Interviewer: The target is a DUF1659 domain-containing protein from Tetragenococcus: MKNLENTKLTVELSQPGEDKTIKKNFNDVISEPNEAAVLALGETMANLAPAENELALVTEKVEYSHVQDAEEIVE

The starting antibody Fv, numbered sequentially along each chain, is: VH: QVQLVQSGAEVKKPGASVKVSCKASGYTSTNAFMHWVRQAPGQGLEWMGETFLDYGILTYNEKFKGKATMTRDTSTSTAYMELSSLRSEDTAVYYCTIIIYGKERKSYWGQGTLVTVSS VL: DIVMTQTPLSLSVTPGQPASISCRSSQSVQLLFGVQMLEWYLQKPGQSPKLLIYKGSNRASGVPDRFSGSGSGTDFTLKISRVEAEDVGVYYCFQDLQSPGTFGQGTKLEIK

Predicted structure:
Amino acid sequence: MKNLENTKLTVELSQPGEDKTIKKNFNDVISEPNEAAVLALGETMANLAPAENELALVTEKVEYSHVQDAEEIVE
Amino acid sequence: QVQLVQSGAEVKKPGASVKVSCKASGYTSTNAFMHWVRQAPGQGLEWMGETFLDYGILTYNEKFKGKATMTRDTSTSTAYMELSSLRSEDTAVYYCTIIIYGKERKSYWGQGTLVTVSS
Amino acid sequence: DIVMTQTPLSLSVTPGQPASISCRSSQSVQLLFGVQMLEWYLQKPGQSPKLLIYKGSNRASGVPDRFSGSGSGTDFTLKISRVEAEDVGVYYCFQDLQSPGTFGQGTKLEIK
């Protein structure tokens, strides 16, 4: 049985003149968002700051477990 | 104007469940987040989780995974938080709040729902 | 989790006098250059919380200019230049940079 354990979204934002991106994490996302939702989240965060900032990317990290079904012990 | 109207106070026994509703009206922004925040009697505010409303991205505070379930019904503009396996320490006022991001921050709060868990 | 620590936890102020509340975070709450994911809320007696300050220093709509926020990174201050009776309540700082969002413990402001 495949179980969704966790999804983490990391919004990466860039600024002109900066080499490093700035990251905002959304931990323990329990839904399975489609690409449009993920990008809308990223754009919403990018728009918190002056217009020169841009969405670089959004990283989705998904964790599943694969567990055996419960066994009935038969004698 | 944005208004958040929550369901009424609840009294429950340990082990029961409760479902708090939050009906949102008057918002038109697609960049709205709903948060759930609790406040135990005489205590401070505690963030429970959030929903990116139009897109359905739900994020929980790890502390409440398995305890709280946040859902929504877009046809009625109503959000729900269900608390399971209630214990006395779950006694609190539960707030829904909408935050709209943009150049100016907008913030709207429901009136709160008291959930009392006692034998 | 980012821990938010407020000081003092209680203030008793004569009307017309200033008040100052400190909020410190266990790690930076800066999202972007100059953007602090730090909010201040006031919960008046018997009411829901209301937003006062966002991004560390921006007053929300309808908030009197006697309220001001300052600070960056890990150290933030809310100031009330002249306290009025309607300012009574509990003040909370809140960070929304990292999940889970976290509130400070609250600072109760009373009129002396």
């Amino acid at each position: 049985m495949k179980n969704l354990e966790n999804t983490k979204l990391t919004v990466e934002l860039s600024q002109p003149g900066e080499d490093k991106t700035i990251k905002k994490n959304f931990n323990d996302v329990i839904s399975e968002p489609n690409e449009a939702a993920v990008l809308a989240l990223g754009e919403t965060m990018a728009n918190l700051a002056p217009a020169e900032n841009e969405l670089a990317l959004v990283t989705e990290k998904v964790e599943y477990s694969h567990v055996q079904d419960a066994e009935e012990i038969v004698e | 104007q944005v208004q958040l109207v929550q369901s009424g106070a609840e009294v429950k026994k340990p082990g029961a469940s409760v479902k708090v509703s939050c009906k949102a009206s008057g918002y038109t922004s697609t960049n709205a987040f709903m948060h759930w925040v609790r406040q135990a009697p005489g205590q401070g505010l505690e963030w429970m989780g959030e929903t990116f409303l139009d897109y359905g991205i739900l994020t929980y505070n790890e502390k409440f995974k398995g305890k709280a379930t946040m859902t929504r019904d877009t046809s009625t503009s109503t959000a729900y938080m269900e608390l399971s396996s209630l214990r006395s320490e779950d006694t609190a006022v539960y707030y829904c709040t909408i935050i709209i991001y943009g150049k100016e921050r907008k913030s709207y709060w429901g009136q709160g729902t008291l959930v009392t868990v006692s034998s | 989790d980012i821990v938010m620590t407020q000081t003092p936890l209680s203030l008793s102020v004569t009307p017309g006098q200033p008040a100052s509340i400190s909020c410190r975070s266990s790690q930076s709450v800066q999202l972007l250059f100059g953007v602090q994911m730090l909010e201040w809320y006031l919960q008046k007696p018997g009411q829901s919380p209301k937003l006062l300050i966002y991004k560390g220093s921006n007053r929300a709509s309808g908030v009197p200019d006697r309220f001001s926020g300052s600070g960056s990174g890990t150290d933030f201050t809310l100031k009330i230049s002249r306290v009025e009776a309607e300012d009574v309540g509990v003040y909370y700082c809140f960070q929304d940079l990292q999940s889970p969002g976290t509130f400070g413990q609250g600072t109760k402001l009373e009129i002396k």

Designer: Every structure and binding outcome here is a computed prediction, not a measurement.

Interviewer: The first variant makes light L31W, F33P and M37F in CDR-L1. The start has no reliable pose, so the old contacts are unknown. Is binding preserved?

Designer: It's predicted to be greatly improved, and this becomes the parent sequence. Light Trp31 nestles against target Leu13, Ile22, Lys23, Lys24 and Met45, hydrogen-bonding to the Lys23 backbone. Light Phe37 meets target Lys24 and Leu48, while light Pro33 makes no lasting contact. The aromatics probably cover a greasy patch, though credit belongs to the three changes together.

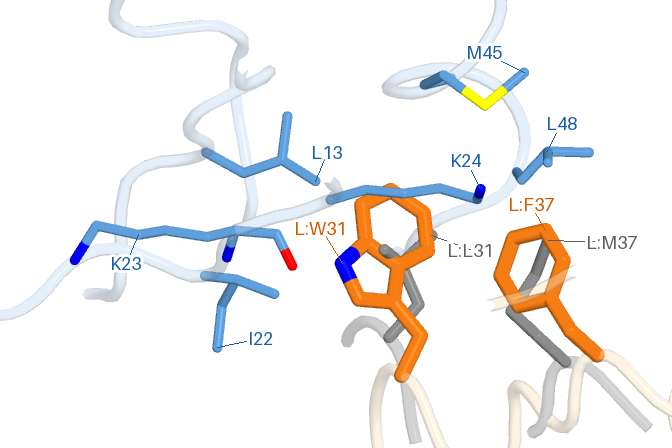
Light L31W and M37F near target Leu13, Ile22, Lys24, Met45 and Leu48, with old side chains gray, new ones orange and target residues blue. Each close-up shows one of several predicted models, with close polar atoms joined by dashes; some don't hold up in repeat predictions, and the text doesn't count them.

Interviewer: Light Gln30, in the same loop, has no steady contact. Does Q30Y improve binding?

Designer: No, it's predicted to be roughly neutral, so we keep the parent. The tyrosine doesn't engage the target either, although light Leu32 picks up target Pro50 and Asn53.

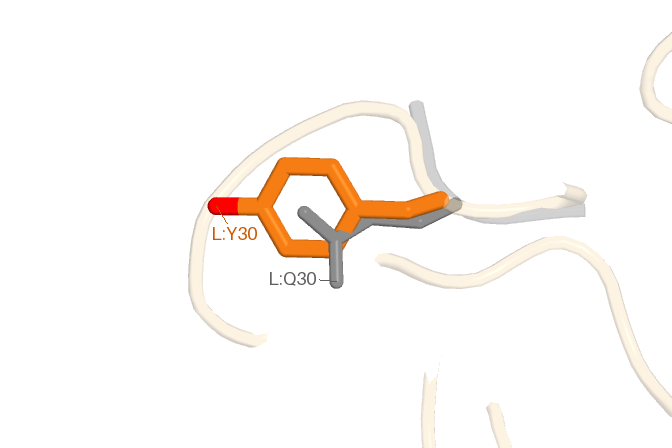
Light Q30Y, with no target residue close enough to draw.

Interviewer: Light Leu32 rests against target Ile22 and Ala49. Would L32I be a gain or a loss?

Designer: Neither, in the predictions, and the parent stands. Isoleucine keeps both contacts and adds target Pro50, while heavy Tyr101 loses target Met45. Similar greasy side chains seem interchangeable here.

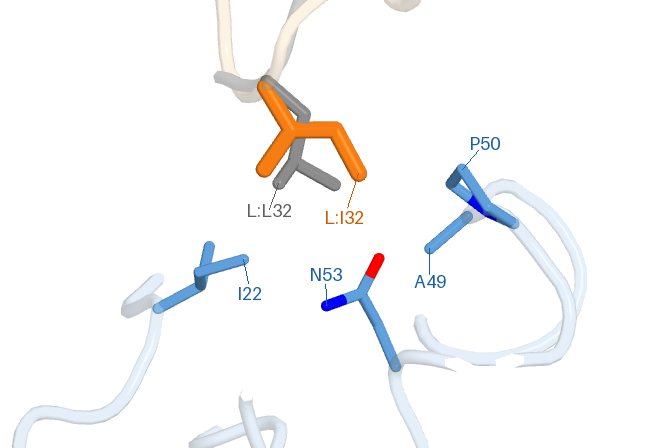
Light L32I beside target Ile22, Ala49, Pro50 and Asn53.

Interviewer: In CDR-H3, heavy Tyr101 covers target Thr44, Met45 and Leu48, and heavy Arg105 grazes Leu48. Light Phe37 touches target Lys24 and Leu48, and light Leu97's backbone bonds to Lys24. If we make heavy Y101M and R105K with light F37W and L97N, do we lose affinity?

Designer: No, predicted affinity is kept, without displacing the parent. Heavy Met101 only brushes the helix and heavy Lys105 sits clear. Light Trp37 adds target Met45, perhaps compensating, and light Asn97 keeps the backbone bond, which needs no particular side chain.

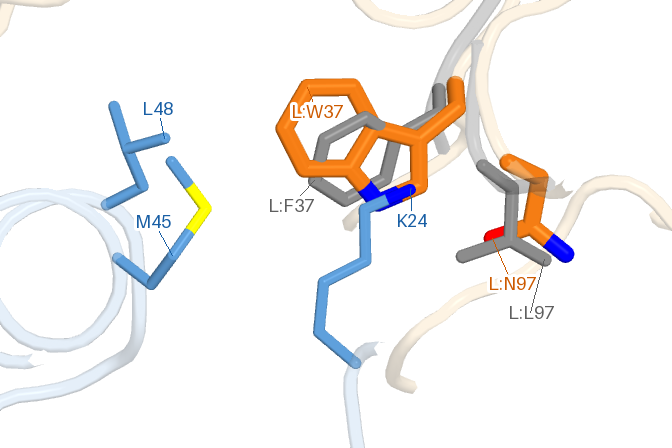
Light F37W and L97N with target Lys24, Met45 and Leu48.

Interviewer: Heavy Leu58, in CDR-H2, lies against target Ile30 and uses its backbone to bond with Ile30 and Ser31. Light Val35 skims target Leu48. Say what heavy L58I, heavy Y101F and light V35E do to the interaction.

Designer: They loosen it in the model, so they're dropped. Heavy Ile58 holds target Ile30, but both it and heavy Gly56 lose their bonds to Ser31. Heavy Phe101 gives up target Thr44. Light Glu35 puts a charge near greasy target Leu48, which may be costly, but no change is isolated.

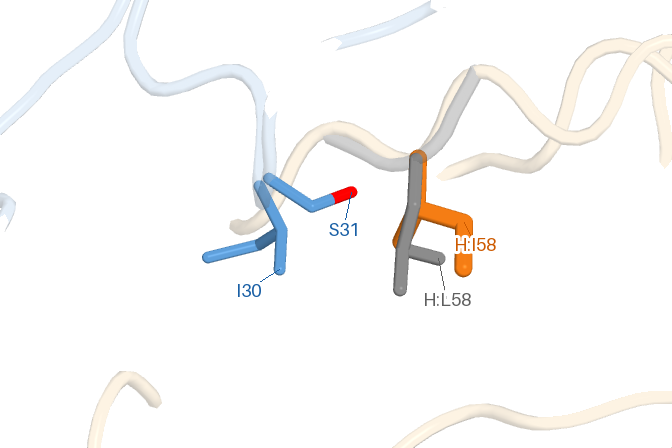
Heavy L58I next to target Ile30 and Ser31.

Interviewer: Heavy Ile57 sits among target Leu9, Val29, Pro33, Ala37 and Leu41, and heavy Thr59 touches Asp28. Light Trp31 and Phe37 cover the patch around target Lys24. Is binding preserved with heavy I57V and T59L plus light W31I and F37D?

Designer: No, it's predicted to be sharply reduced, with no dependable pose left. We stay with the parent. Removing both aromatics, one for a charge, while shortening heavy Ile57 plausibly undermines two hydrophobic anchors at once.

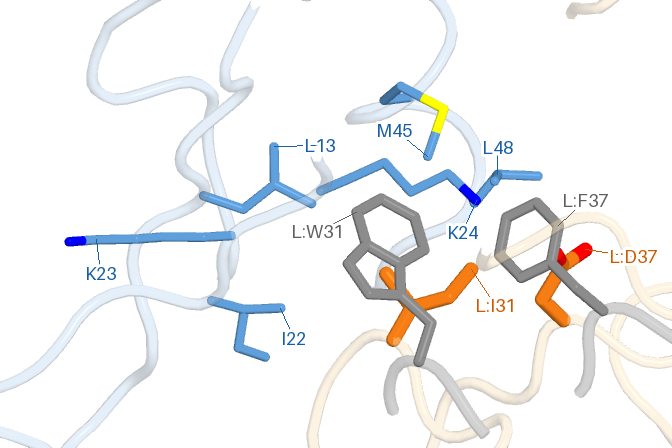
Light W31I and F37D with target Leu13, Ile22, Lys24, Met45 and Leu48.

Interviewer: Heavy Glu50 grazes target Phe26, heavy Tyr55 lies over Ala37 and Ala40, heavy Leu58 holds Ile30, and light Asp96's backbone bonds to Lys24. Do heavy E50S, Y55L and L58A with light D96T improve binding?

Designer: No, they make predicted binding worse and aren't kept. The pose shifts, and heavy Leu55 takes over the backbone pairing with target Ile30 while touching Ala37, Val38 and Leu41. The other three disengage, and heavy Ile57 loses target Leu9 and Pro33. CDR-H2 seems to fit less well in this position.

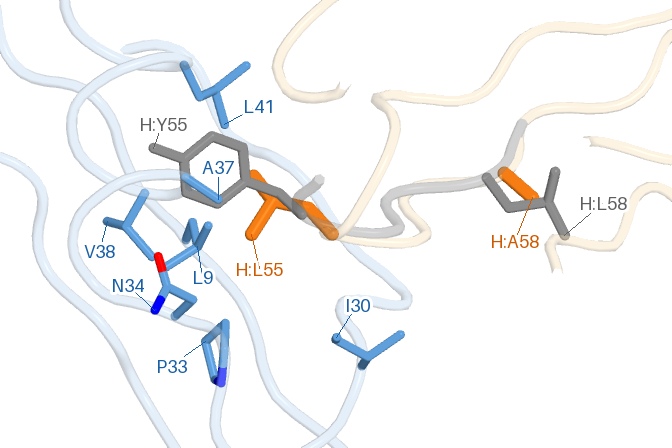
Heavy Y55L and L58A near target Ile30, Ala37, Val38 and Leu41, with the old binder laid onto the new pose.

Interviewer: Would heavy L58I alone, at that contact with target Ile30 and Ser31, be a gain or a loss?

Designer: Neither is predicted, so the parent remains. Isoleucine drops the bond to target Ser31 but keeps the packing and backbone pairing with Ile30. The earlier loss alongside heavy Y101F and light V35E therefore probably involves those changes.

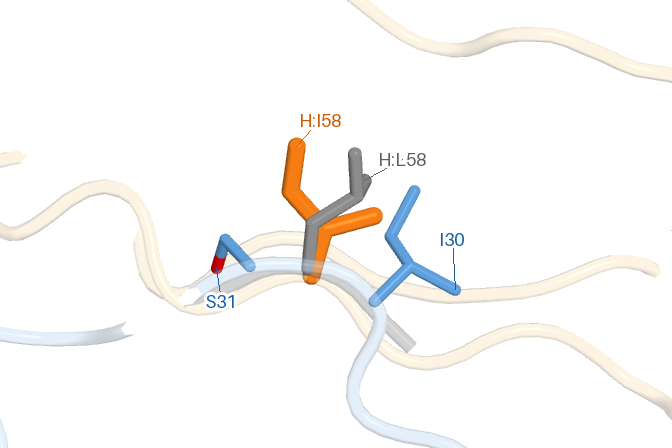
Heavy L58I with target Ile30 and Ser31.

Interviewer: Heavy Gly56 bonds to target Ser31 through its backbone. If we make G56Q, do we lose affinity?

Designer: No, modelled affinity is kept, and so is the parent. Glutamine makes the same bond, suggesting there's room for a side chain, although heavy Tyr60 loses its backbone pairing with target Asp28.

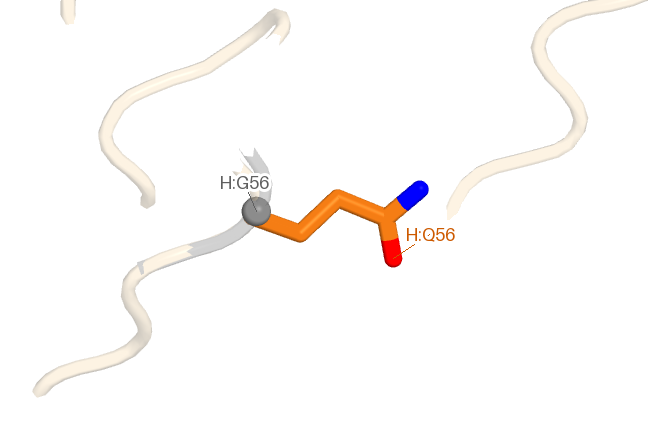
Heavy G56Q, with no target residue near enough to show.

Interviewer: Heavy Tyr55, Leu58 and Thr59 touch the target's Ala37 and Ala40, Ile30, and Asp28 respectively, and light Leu32 touches Ile22 and Ala49. Say what heavy Y55S, L58H and T59P with light L32I do.

Designer: They're predicted to loosen the interaction, and we discard them. Heavy Ser55 keeps only target Ala37, heavy His58 loses its backbone bonds, and heavy Pro59 moves onto target Phe26 and Val29. Target Asp28 loses its pairing with heavy Tyr60 and its salt bridge with heavy Lys65. Light L32I again adds target Pro50 and is neutral alone, so disrupted CDR-H2 pairing is the likelier cause.

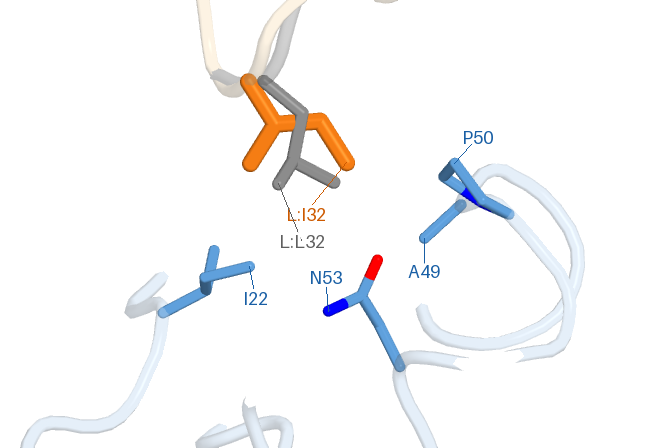
Light L32I near target Ile22, Ala49, Pro50 and Asn53.

Interviewer: Light Lys55, in CDR-L2, only brushes target Leu48. Is binding preserved in the K55L variant?

Designer: Yes, it's predicted to be essentially preserved, and the parent stays. Leucine finds no stable contact. Heavy Lys65 trades its salt bridge with target Asp28 for a bond to the Glu5 backbone, so that bridge looks dispensable.

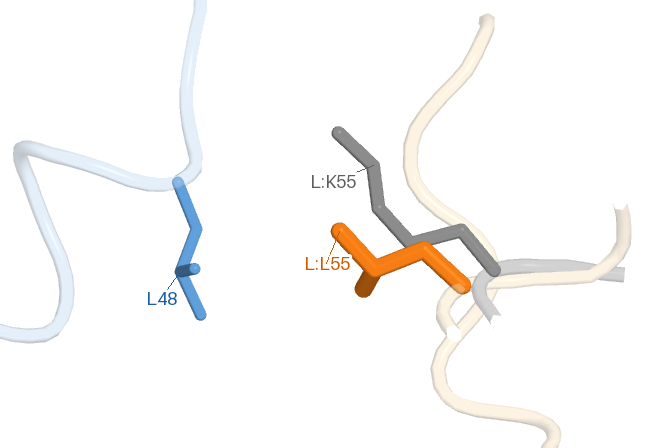
Light K55L and target Leu48.

Interviewer: Heavy Phe52 presses on target Ala40 and Leu41, heavy Thr59 touches Asp28, and light Val35 skims Leu48. Do heavy F52S and T59S with light V35I improve binding?

Designer: No, predicted binding is far worse, with no trustworthy pose, so they're rejected. Two changes are conservative, which makes heavy F52S the natural suspect: a small polar serine can't cover a hydrophobic helix face.

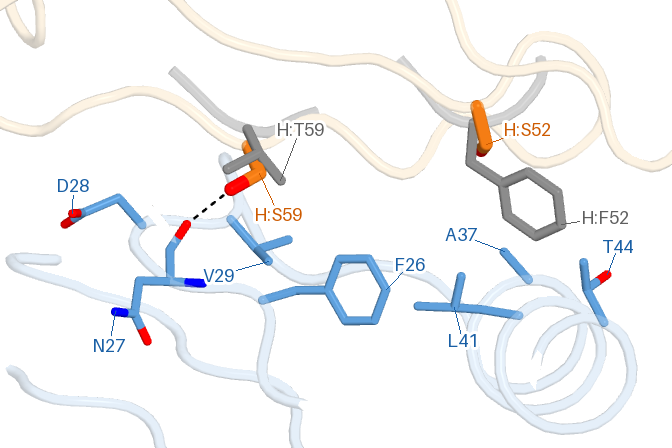
Heavy T59S and F52S with target Phe26, Asp28, Val29, Ala37, Leu41 and Thr44.

Interviewer: Back at light Leu32, against target Ile22 and Ala49, would L32G be a gain or a loss?

Designer: A large predicted gain, and it becomes the parent sequence. Glycine itself only grazes target Ile22, Pro50 and Asn53. But light Trp31 now reaches target Val11 and switches its hydrogen bond from the Lys23 backbone to that of Met45, and heavy Thr59 gains target Phe26. Less bulk or more flexibility probably lets the tryptophan settle deeper, which isoleucine wouldn't allow.

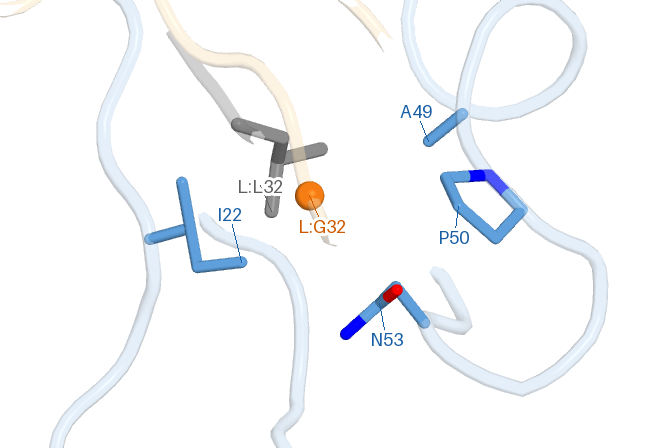
Light L32G beside target Ile22, Ala49, Pro50 and Asn53.

Interviewer: Heavy Phe52 still covers target Ala40 and Leu41, heavy Leu58 pairs with Ile30, and light Pro33 brushes Pro50 and Asn53. If we make heavy F52V and L58Y with light P33N, do we lose affinity?

Designer: Yes, predicted affinity falls steeply, and the parent is unchanged. Heavy Val52 scarcely reaches target Leu41, heavy Tyr58 loses the backbone bonds, and heavy Phe33 and Tyr101 both leave target Met45. Light Asn33 bonds to target Glu52, but that apparently can't offset the weaker heavy-chain grip.

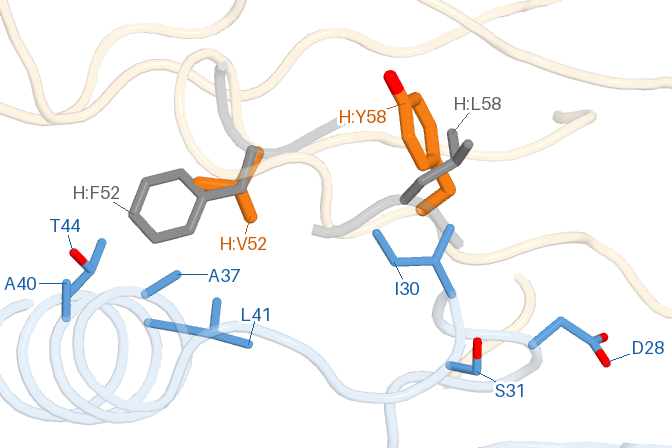
Heavy L58Y and F52V near target Asp28, Ile30, Ser31, Ala40 and Leu41.

Interviewer: Heavy Tyr55 covers target Ala37 and Ala40, and heavy Gly56 bonds to Ser31. Light Pro33 skims target Pro50 and Asn53, and light Leu97 leans on Lys24. Say what heavy Y55P and G56D with light P33V and L97H do.

Designer: They loosen the modelled interaction greatly and aren't carried forward. Heavy Pro55 keeps only target Ala37, and heavy Asp56 disengages. Light Val33 grazes target Pro50 and light His97's backbone bonds to Lys24, but light Ser99 loses backbone bonds to target Asn25 and Asn27. Proline may distort CDR-H2, though the blame can't be separated.

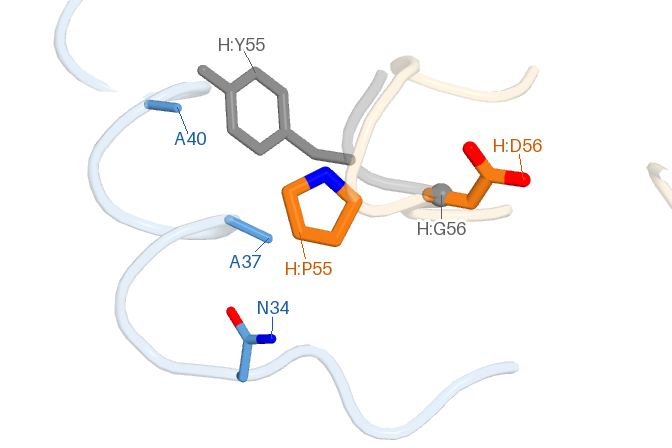
Heavy Y55P and G56D with target Asn34, Ala37 and Ala40.

Interviewer: Light Gln30 now grazes target Ile22. In CDR-L3, light Asp96 hydrogen-bonds to target Lys24, light Gln98 to Lys23 and Asn25, and light Ser99 to Asn25 and Asn27. Is binding preserved with light Q30Y, D96N, Q98E and S99T?

Designer: Preserved and improved, by prediction, so all four stay. Light Tyr30 rests on target Ile22, light Asn96 keeps its backbone bond, and light Glu98 lies against target Asn25 while bonding to Asn27. Light Thr99 keeps bonds to both asparagines and adds target Phe26, and light Leu97 gains backbone pairing with Asn25. A snugger fit along this strand may explain it, but the credit is shared.

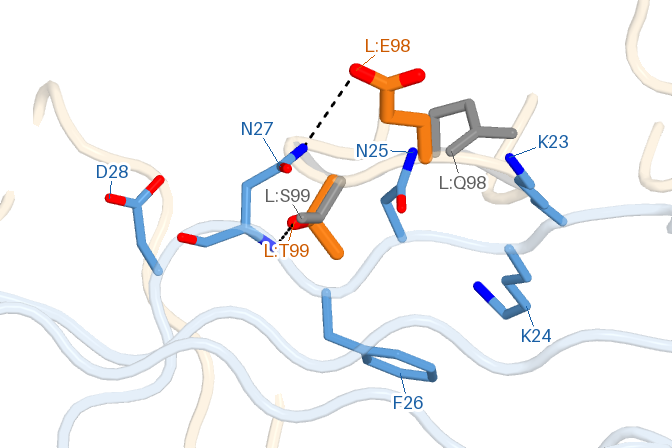
Light S99T and Q98E along target Lys23 through Asp28.

Interviewer: Which design is best overall?

Designer: That one, with a confident interface and far better predicted binding than the start. It carries light Q30Y, L31W, L32G, F33P, M37F, D96N, Q98E and S99T: VH: QVQLVQSGAEVKKPGASVKVSCKASGYTSTNAFMHWVRQAPGQGLEWMGETFLDYGILTYNEKFKGKATMTRDTSTSTAYMELSSLRSEDTAVYYCTIIIYGKERKSYWGQGTLVTVSS VL: DIVMTQTPLSLSVTPGQPASISCRSSQSVYWGPGVQFLEWYLQKPGQSPKLLIYKGSNRASGVPDRFSGSGSGTDFTLKISRVEAEDVGVYYCFQNLETPGTFGQGTKLEIK

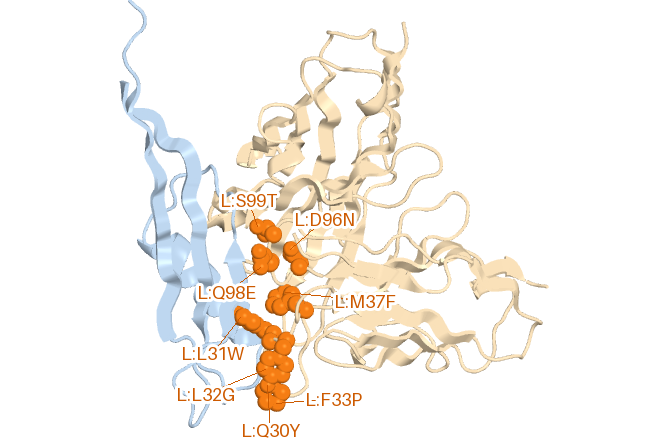
The final complex, target pale blue and binder pale orange, with side chains that differ from the start as orange spheres.

Interviewer: What does this target want from a binder?

Designer: The predictions favor two hydrophobic anchors. One is light Trp31 between the target's strands and helix, near Val11, Leu13, Ile22 and Met45, with glycine at light 32 and an aromatic at light 37. The other is heavy Phe52, Tyr55 and Ile57 around target Ala37, Ala40 and Leu41.

They also favor backbone pairing: CDR-L3 along target Asn25 to Asn27, and heavy 58 and 60 with target Ile30 and Asp28. Leucine or isoleucine suits heavy 58, and threonine at light 99 reaches target Phe26.

They argue against shrinking the anchors, putting acids at light 35 or 37, placing proline at heavy 55 or 59, or using alanine or rings at heavy 58, although all those warnings come from combined changes.